The target is a LytTR family DNA-binding domain-containing protein from Paenibacillus.

Target sequence: MEIYGVGASADGKDIQKFDLMEDVEYIKVRNKIPVFHTTKGVFYQVVTLKQLEAWLYPYGFRKLDKTNLVNIAKITKVDYENRLVYFENGSYTTVSIYKLPELKKMLEERDDIL

Starting minibinder sequence: SRKELITRAQIKANKEGRELAKEYGLNPGKYAFMFGNLVLEILKENPDATEKEVEKEHPKRAEKLLKEMLKEKEEKEKKQ

The predicted pose of the binder on its target:
Amino acid sequence: MEIYGVGASADGKDIQKFDLMEDVEYIKVRNKIPVFHTTKGVFYQVVTLKQLEAWLYPYGFRKLDKTNLVNIAKITKVDYENRLVYFENGSYTTVSIYKLPELKKMLEERDDIL
Amino acid sequence: SRKELITRAQIKANKEGRELAKEYGLNPGKYAFMFGNLVLEILKENPDATEKEVEKEHPKRAEKLLKEMLKEKEEKEKKQ
């Protein structure tokens, strides 16, 4: 699904198109606004994380910590000691201690399908 | 400023999509997002558009989403 987001430019003219399922690695709230961390850059949209979670759950997005929503298919590595999940470009976000067992199960299921 | 224009226009569009989805018994977050996304599409294609020009163009672009919402509403009603 192709969508638009606003980049970091001060003039607000840096509007870019990206694919929600293919390009988005994780979403994290910053200053009460969801920020989309993608392979094409960092973009924002005016929407709530709760609304995104309810919508994107069937597409493999999961809440791993208080303020994020993570595309499980895009995780390349997990640092269990520090509770971090990594993506191909080296970006990362957190996973709460209570979500670690569920994360392990999701990654096993993902990897068995491949 | 342009950032303020984008924010106001997206909030208005998000409200429209959310309210219509609630009326139809559909996912409010999906359609709030999708209606707001059209604002960015308009501004990508016309970077110098005023807030009034965005408001005039948005309903024209929303026709596709409205058709999709009506289809989803009808399918949900058939399952009831």

All structures and binding outcomes described here are computational predictions, not measurements.

## Variant 1: K3R

All told, the K3R variant is predicted to bind the target about as well as the starting design. K3, in the binder's first helix, rests against target A10 and G12. Arginine keeps the G12 contact and hydrogen bonds to target Y44 and the backbone of G7 and S9. Its guanidinium group suits such a cluster of acceptors, yet the new bonds bring no clear benefit. The starting design remains the parent sequence, on which the next variant is built.

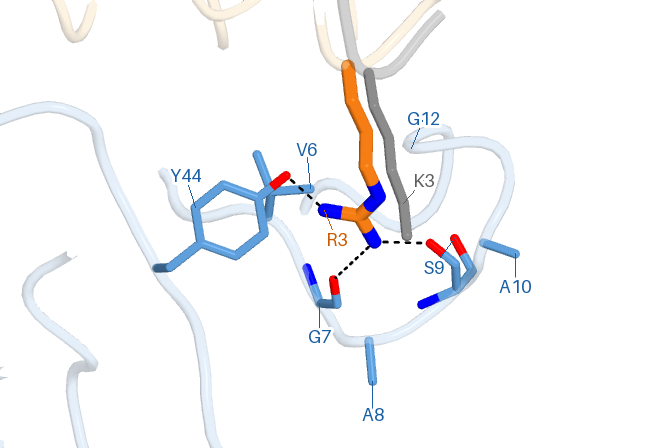
K3R beside target G7, S9, A10, G12 and Y44, with the old side chain in gray, the new one in orange and target residues in blue. Dashes in these pictures mark polar contacts in a single prediction; the text follows the consensus of the predictions, so the two can differ.

## Variant 2: G29N

If G29N is made, binding to the target is expected to be far better. Glycine at this position in the binder's second helix only grazes target Q51. Asparagine lies against Q51 and A54, and its backbone hydrogen bonds to Q51. In helix 1, binder I11 now meets target V46 and binder N14 bonds to Q51, although binder R2 stops packing against target K13. The added side chain may fill a gap and help seat both helices. G29N joins the parent sequence.

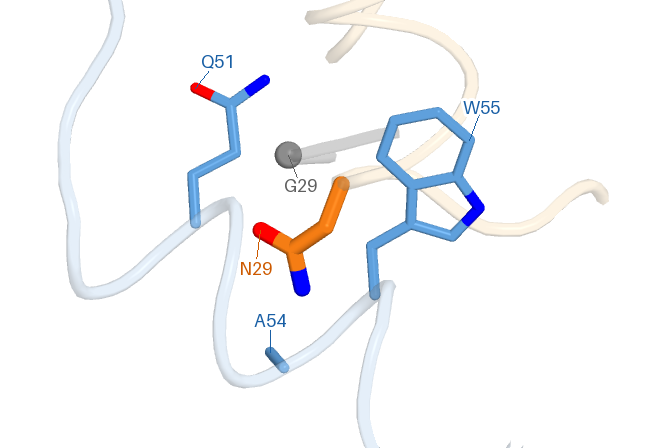
G29N with target Q51, A54 and W55.

## Variant 3: R2Q/N37D

The predicted call for R2Q/N37D is that it enhances binding. In helix 1, R2 touches target D11 and G12 but puts a positive charge near target K13. Neutral glutamine packs against K13 and bonds to the G12 backbone. In helix 2, D37 keeps the asparagine's contact with target I3 and its hydrogen bonds to Q45 and the Y4 backbone, and adds packing against Y4. Relief of charge repulsion is a plausible contributor, but neither mutation is tested alone. Both are carried forward.

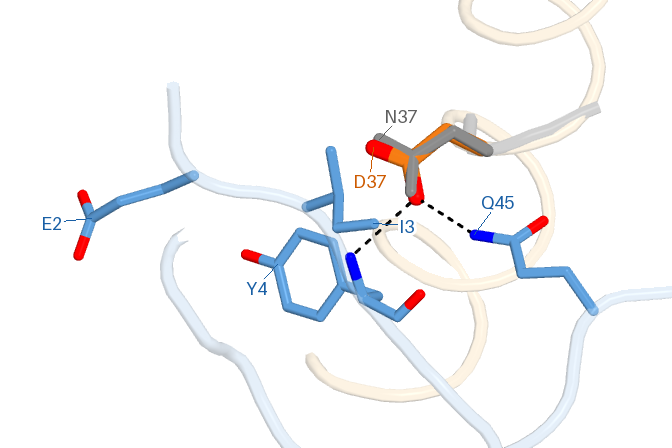
N37D with target E2, I3, Y4 and Q45.

## Variant 4: Q2H/K3Q/T7I

Binding is modelled for Q2H/K3Q/T7I, and the combination hurts it. All three mutations lie in helix 1. H2 retains the bond to the target G12 backbone, I7 makes firmer contact with target V46 than threonine does, and binder M34 reaches target M1. However, K3 in the parent sequence bonds to the target A10 backbone and lies along A10, D11 and G12, while Q3 only skims this loop. That loss may outweigh the added packing. None of the mutations is kept.

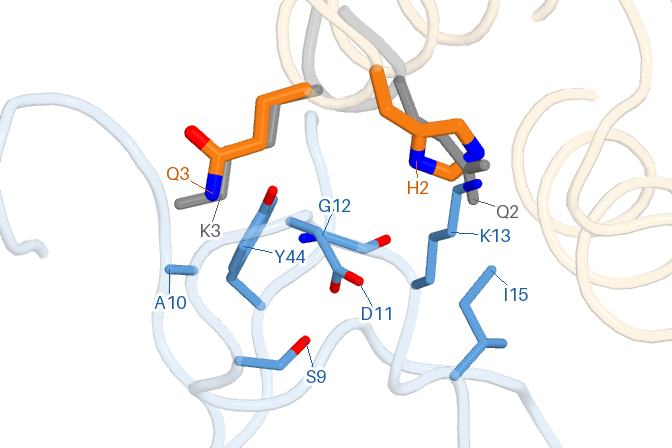
Q2H and K3Q beside target S9, A10, D11, G12, K13 and Y44.

## Variant 5: Q2T/K3R/Y31F

Overall, the Q2T/K3R/Y31F variant is predicted to bind the target more strongly. T2 gives up a backbone hydrogen bond but sits against target G12 and K13. R3 trades the lysine's bond to target A10 for bonds to Y44 and the backbone of G7 and S9. Position 31, in helix 2, has no consistent target contact as either residue. K3R alone makes little difference in variant 1, so the gain may come from its partners or from the changed background. All three enter the parent sequence.

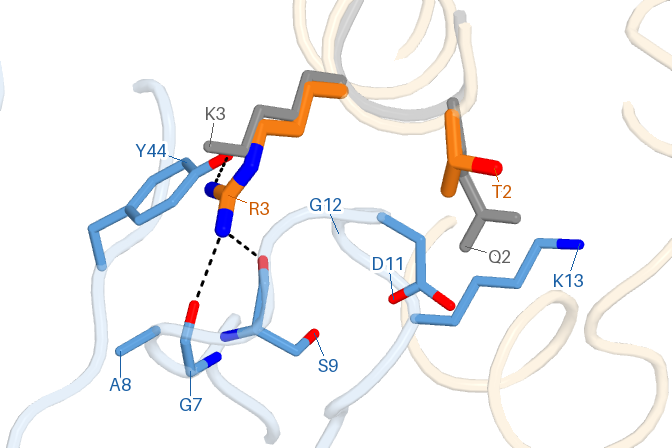
Q2T and K3R beside target G7, S9, G12, K13 and Y44.

## Variant 6: D37M

With D37M, binding to the target is expected to be poorer. Methionine still lies against target I3 and Y4, but the aspartate's hydrogen bonds to the Y4 backbone and to Q45 are gone. A new bond from binder R3 to the target A10 backbone does not compensate. This part of the target's strands appears to need a polar partner, which a largely nonpolar side chain cannot supply. D37 stays.

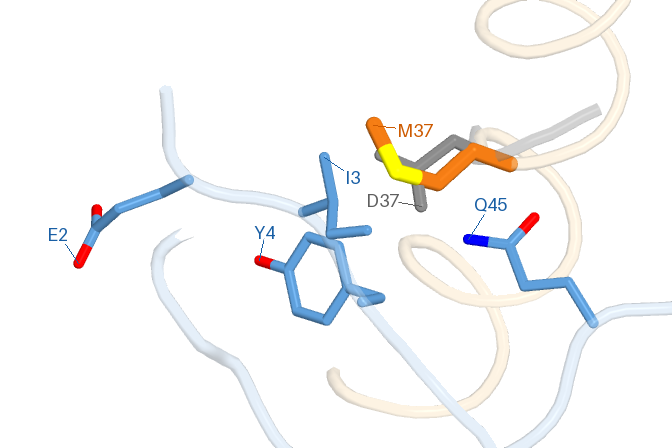
D37M with target E2, I3, Y4 and Q45.

## Variant 7: N29R/D37E

For N29R/D37E, the prediction is sharply reduced binding. R29 keeps the contacts with target Q51 and A54, but loses the one N29 now makes with W55 and brings a positive charge close to target K50. E37 has the same partners as aspartate. Elsewhere, binder I6 parts from target V6, and binder F33 from target F36. Repulsion at position 29, the longer side chain at 37, or both could shift the binder. Neither mutation is kept.

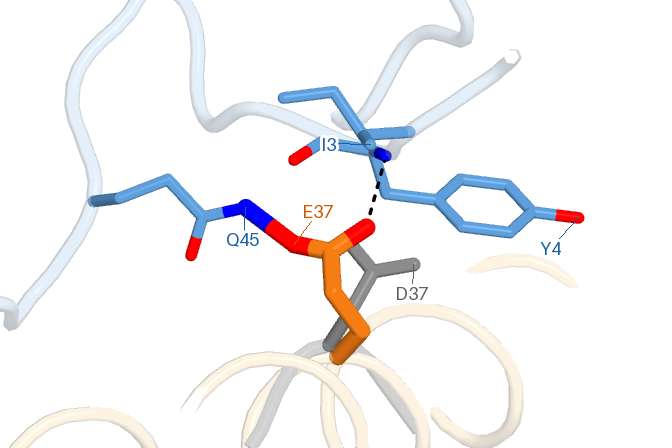
D37E with target I3, Y4 and Q45.

## Variant 8: I6M/K30M

In the computed complex, I6M/K30M hurts binding badly. M6 touches target V6 as isoleucine does. In helix 2, K30 lies against target M1 and W55, whereas M30 retains only W55. Binder R3, one helical turn from position 6, also loses its hold on target G7, S9 and G12. The drop may therefore partly reflect a disturbed neighbor, though it cannot be assigned to either mutation. The parent sequence is unchanged.

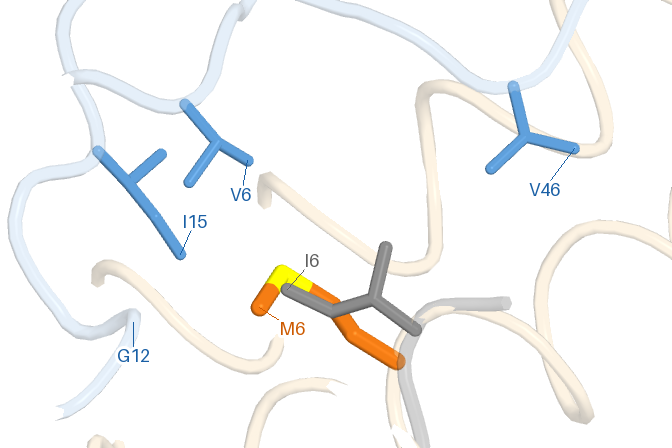
I6M with target V6, G12, I15 and V46.

## Variant 9: M34Q

On balance, the M34Q variant is predicted to bind much like the parent sequence. M34, in helix 2, only brushes target M1, I3 and W55, and glutamine settles against M1. The position seems too loosely engaged for this swap from nonpolar to polar to matter. M34 is retained.

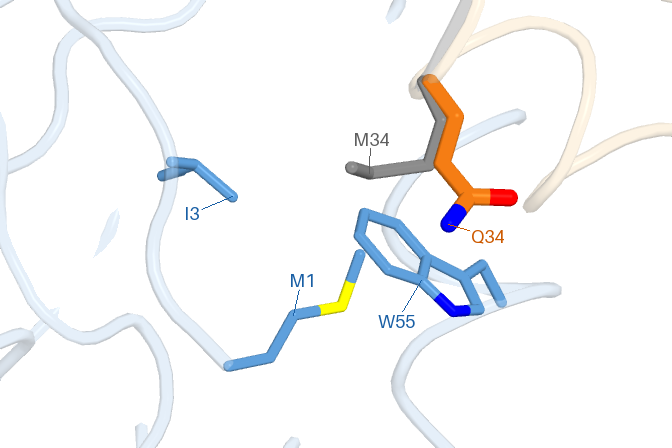
M34Q with target M1, I3 and W55.

## Variant 10: L40W

If L40W is made, predicted binding is far poorer. L40, in helix 2, nestles among target Y4, G5, V6, I15 and Q45. The variant cannot be placed reliably on the target, so its contacts are unknown. A reasonable inference is that the indole ring is too large for a site that leucine already fills. The mutation is dropped.

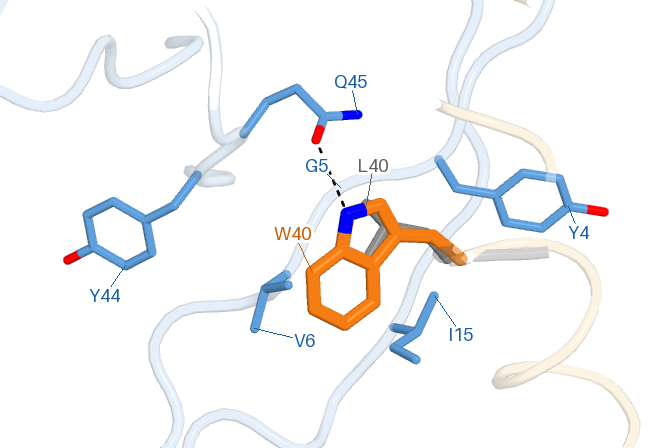
L40W with target Y4, G5, V6, I15 and Q45.

## Variant 11: T2D/F33H/K44V

The predicted call for T2D/F33H/K44V is a large reduction in binding. In the parent sequence, F33 of helix 2 occupies a mostly hydrophobic pocket formed by target I3, F36, Q45, V47, L52 and W55. Binder K44 lies along target Y4 and I15 and bonds to the I15 backbone, while binder T2 touches target G12 and K13. No dependable complex emerges for the variant. Histidine may be too polar for the pocket and valine cannot make the lysine's side-chain bond, but their effects are not separated. All three mutations are discarded.

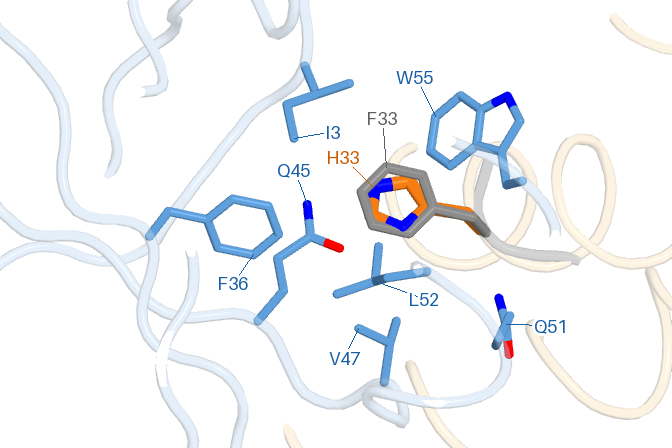
F33H among target I3, F36, Q45, V47, L52 and W55.

## Variant 12: I6W/L40Q

Binding is modelled for I6W/L40Q, and the pair hurts it severely. Binder I6 and L40 approach target V6 from different helices, and the variant's position on the target is too uncertain to read new contacts. Tryptophan may crowd this shared patch, while glutamine puts an amide where leucine offers nonpolar surface. The parent sequence stands.

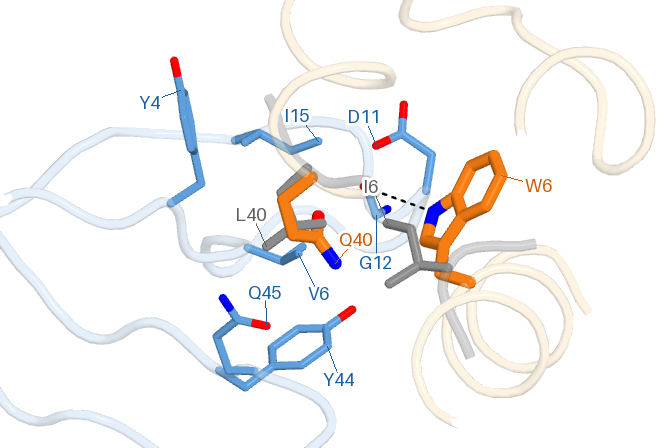
I6W and L40Q with target Y4, V6, G12, I15 and Q45.

## Variant 13: R3Y/R18N

All told, the R3Y/R18N variant is predicted to bind much more weakly. Y3 leans on target I33 and Y44 but makes none of the arginine's hydrogen bonds. Further along helix 1, R18 only grazes target Q51, and N18 has no lasting contact. Binder M34 gains target M1, but binder T2 loses target K13, N29 its bond to target Q51, and F33 its contact with target F36. Position 3 seems the likelier cause, given how little R18 touches. Neither mutation is kept.

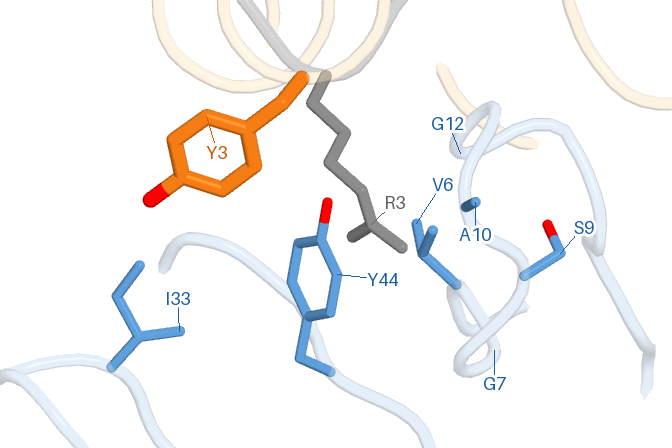
R3Y with target G7, S9, G12, I33 and Y44.

## Variant 14: T7V/L40R

With T7V/L40R, binding is expected to be far poorer. The variant has no trustworthy docked arrangement. T7V is a modest change to a residue that hardly reaches target V46, whereas L40R puts a long, charged side chain into the site lined by target Y4, V6 and I15. The cost of burying that charge is a plausible explanation, in keeping with the other replacements of L40. Both mutations are dropped.

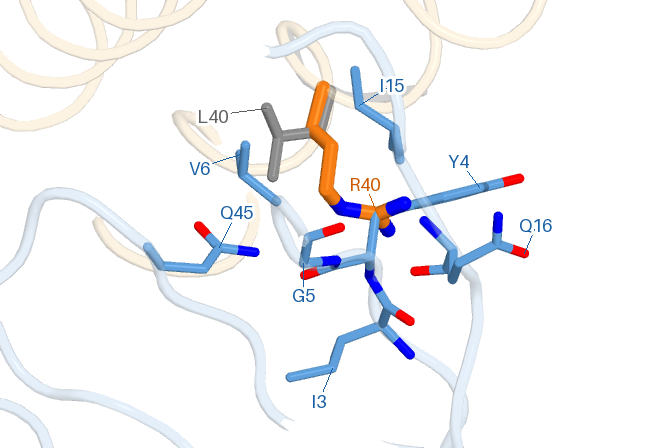
L40R, laid onto the pose of the parent sequence, with target Y4, G5, V6, I15 and Q45.

## Variant 15: N29H/F33W/D37F

For N29H/F33W/D37F, the prediction is greatly reduced binding. The mutations enlarge three helix 2 residues: N29 beside target Q51, F33 in the pocket by target L52 and W55, and D37 at target Y4 and Q45. The new contacts cannot be established with confidence. Tryptophan may overfill the pocket, and phenylalanine cannot replace the aspartate's hydrogen bonds, but no single cause is isolated. The parent sequence is unchanged.

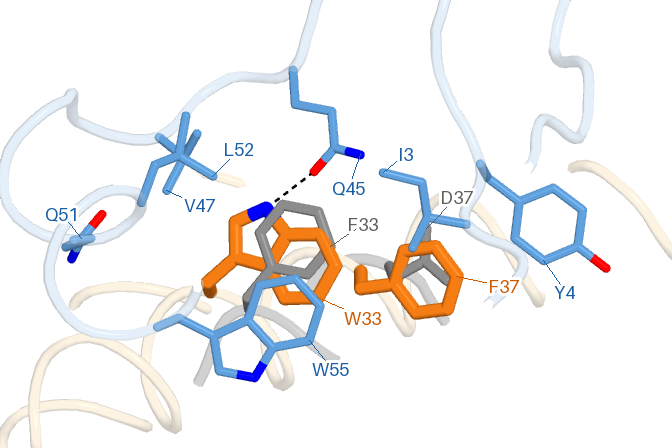
F33W and D37F with target I3, Y4, Q45, V47, L52 and W55.

## Variant 16: Q10K

Binding is computed for Q10K, which hurts it greatly. Q10, in helix 1, hydrogen bonds to target Q45 and the V46 backbone while resting against V46. Lysine keeps all but the backbone bond. Packing is also lost between binder I6 and target V6, binder I11 and target V46, and binder L40 and target Q45, although R3 and M34 of the binder gain contacts. An amide both donates and accepts hydrogen bonds, while lysine only donates, which may explain the poorer fit. Q10 stays.

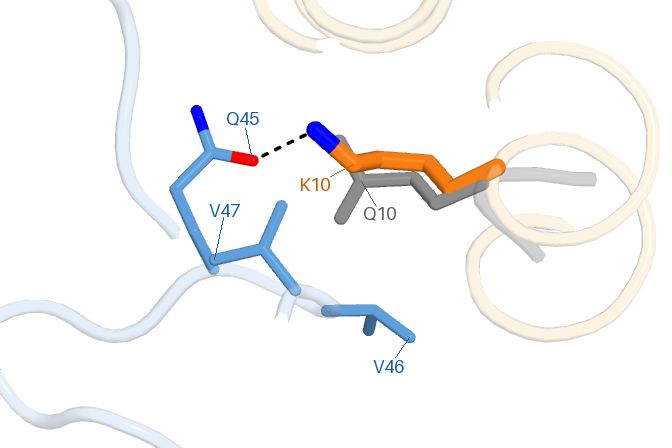
Q10K with target Q45, V46 and V47.

## Variant 17: D37S/P47K

Overall, the D37S/P47K variant is predicted to bind far more weakly. S37 still bonds to target Q45 but loses the packing against I3 and Y4 and the bond to the Y4 backbone. Binder loop position 47 only skims target K13 as either residue, and binder R3 gains a bond to target A10. Serine is probably too short, and replacing proline may also loosen the loop. Neither mutation is kept.

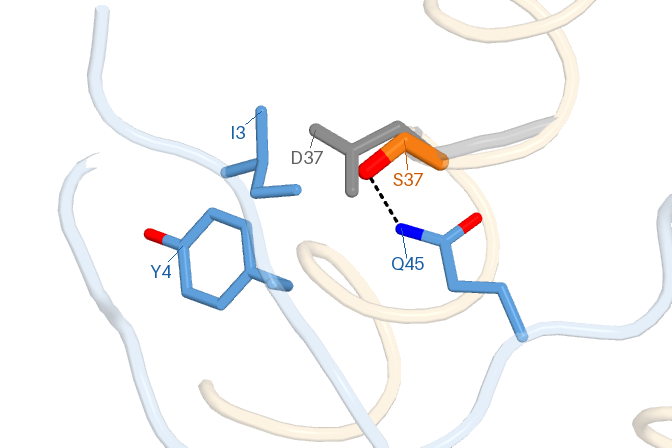
D37S with target I3, Y4 and Q45.

## Variant 18: F33E/E41L

If F33E/E41L is made, binding is expected to be much poorer. Binder E41 normally rests against target Y4, and F33 fills the pocket around target V47, L52 and W55. The variant yields no reliable placement. Exchanging an aromatic ring for a carboxylate in nonpolar surroundings is the likely problem, though E41L may contribute. Both mutations are discarded.

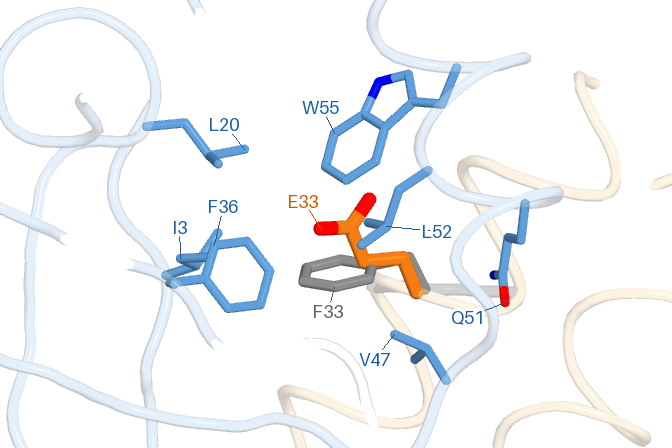
F33E, laid onto the pose of the parent sequence, with target I3, F36, V47, L52 and W55.

## Variant 19: R3H/D37S

The predicted call for R3H/D37S is that it reduces binding. H3 loses the bond to target G7 but remains well connected, bonding to Y44 and the backbone of S9 and G12. Binder T2 adds a bond to the target D11 backbone. S37 again holds only target Q45, which suggests that losing I3 and Y4 is costly, although histidine may share responsibility. The parent sequence stands.

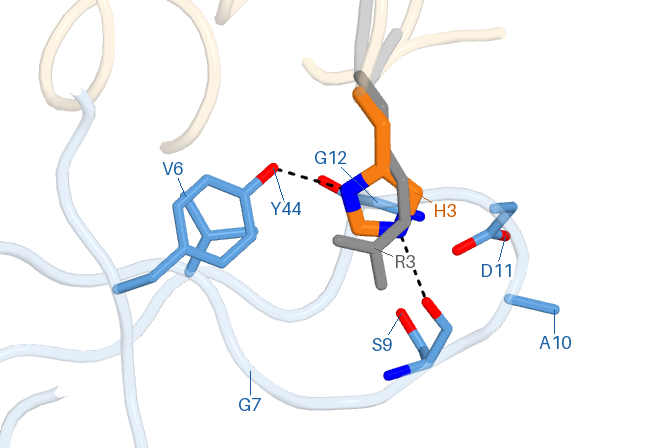
R3H with target G7, S9, D11, G12 and Y44.

## What the predictions favor

The best design is variant 5, which carries R2T/K3R/G29N/Y31F/N37D relative to the start. It is predicted to bind far better than the starting design, and its interface is modelled with confidence.

Final sequence: STRELITRAQIKANKEGRELAKEYGLNPNKFAFMFGDLVLEILKENPDATEKEVEKEHPKRAEKLLKEMLKEKEEKEKKQ

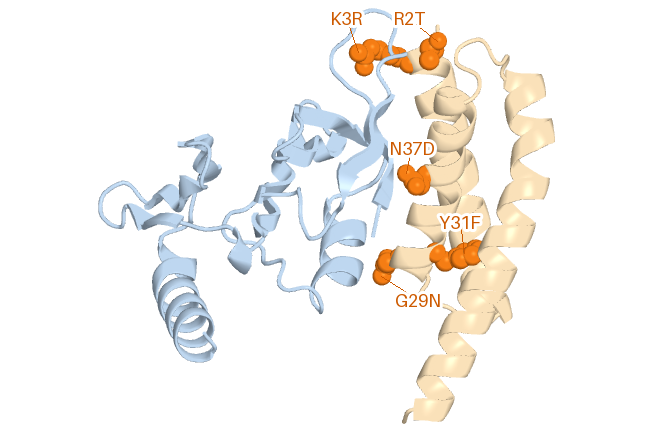
The final complex, with the target in pale blue, the binder in pale orange and the side chains that differ from the start as orange spheres.

The predictions favor two hydrophobic anchors on binder helix 2: phenylalanine at 33, in the pocket around target I3, V47, L52 and W55, and leucine at 40, against target Y4, V6 and I15. Every variant that makes either anchor larger, polar or charged fares far worse, though only L40W is tested alone.

Around these anchors, the target appears to want polar side chains of a particular reach. Asparagine in place of glycine at binder position 29, beside target Q51, is the one gain traced to a single mutation. Glutamine at 10 and aspartate at 37 each link target Q45 to nearby target backbone. The target loop from G7 to K13 is well served by a neutral residue at binder position 2 and arginine at 3, although that arginine brings no gain when tested alone. Position 34 tolerates glutamine.

The predictions argue against placing positive charge near target K13 or K50, putting lysine at binder position 10, and giving up the backbone hydrogen bond made by position 37. Extra contacts at the edge of the site do not appear to make up for disturbing the anchors or the polar links around them.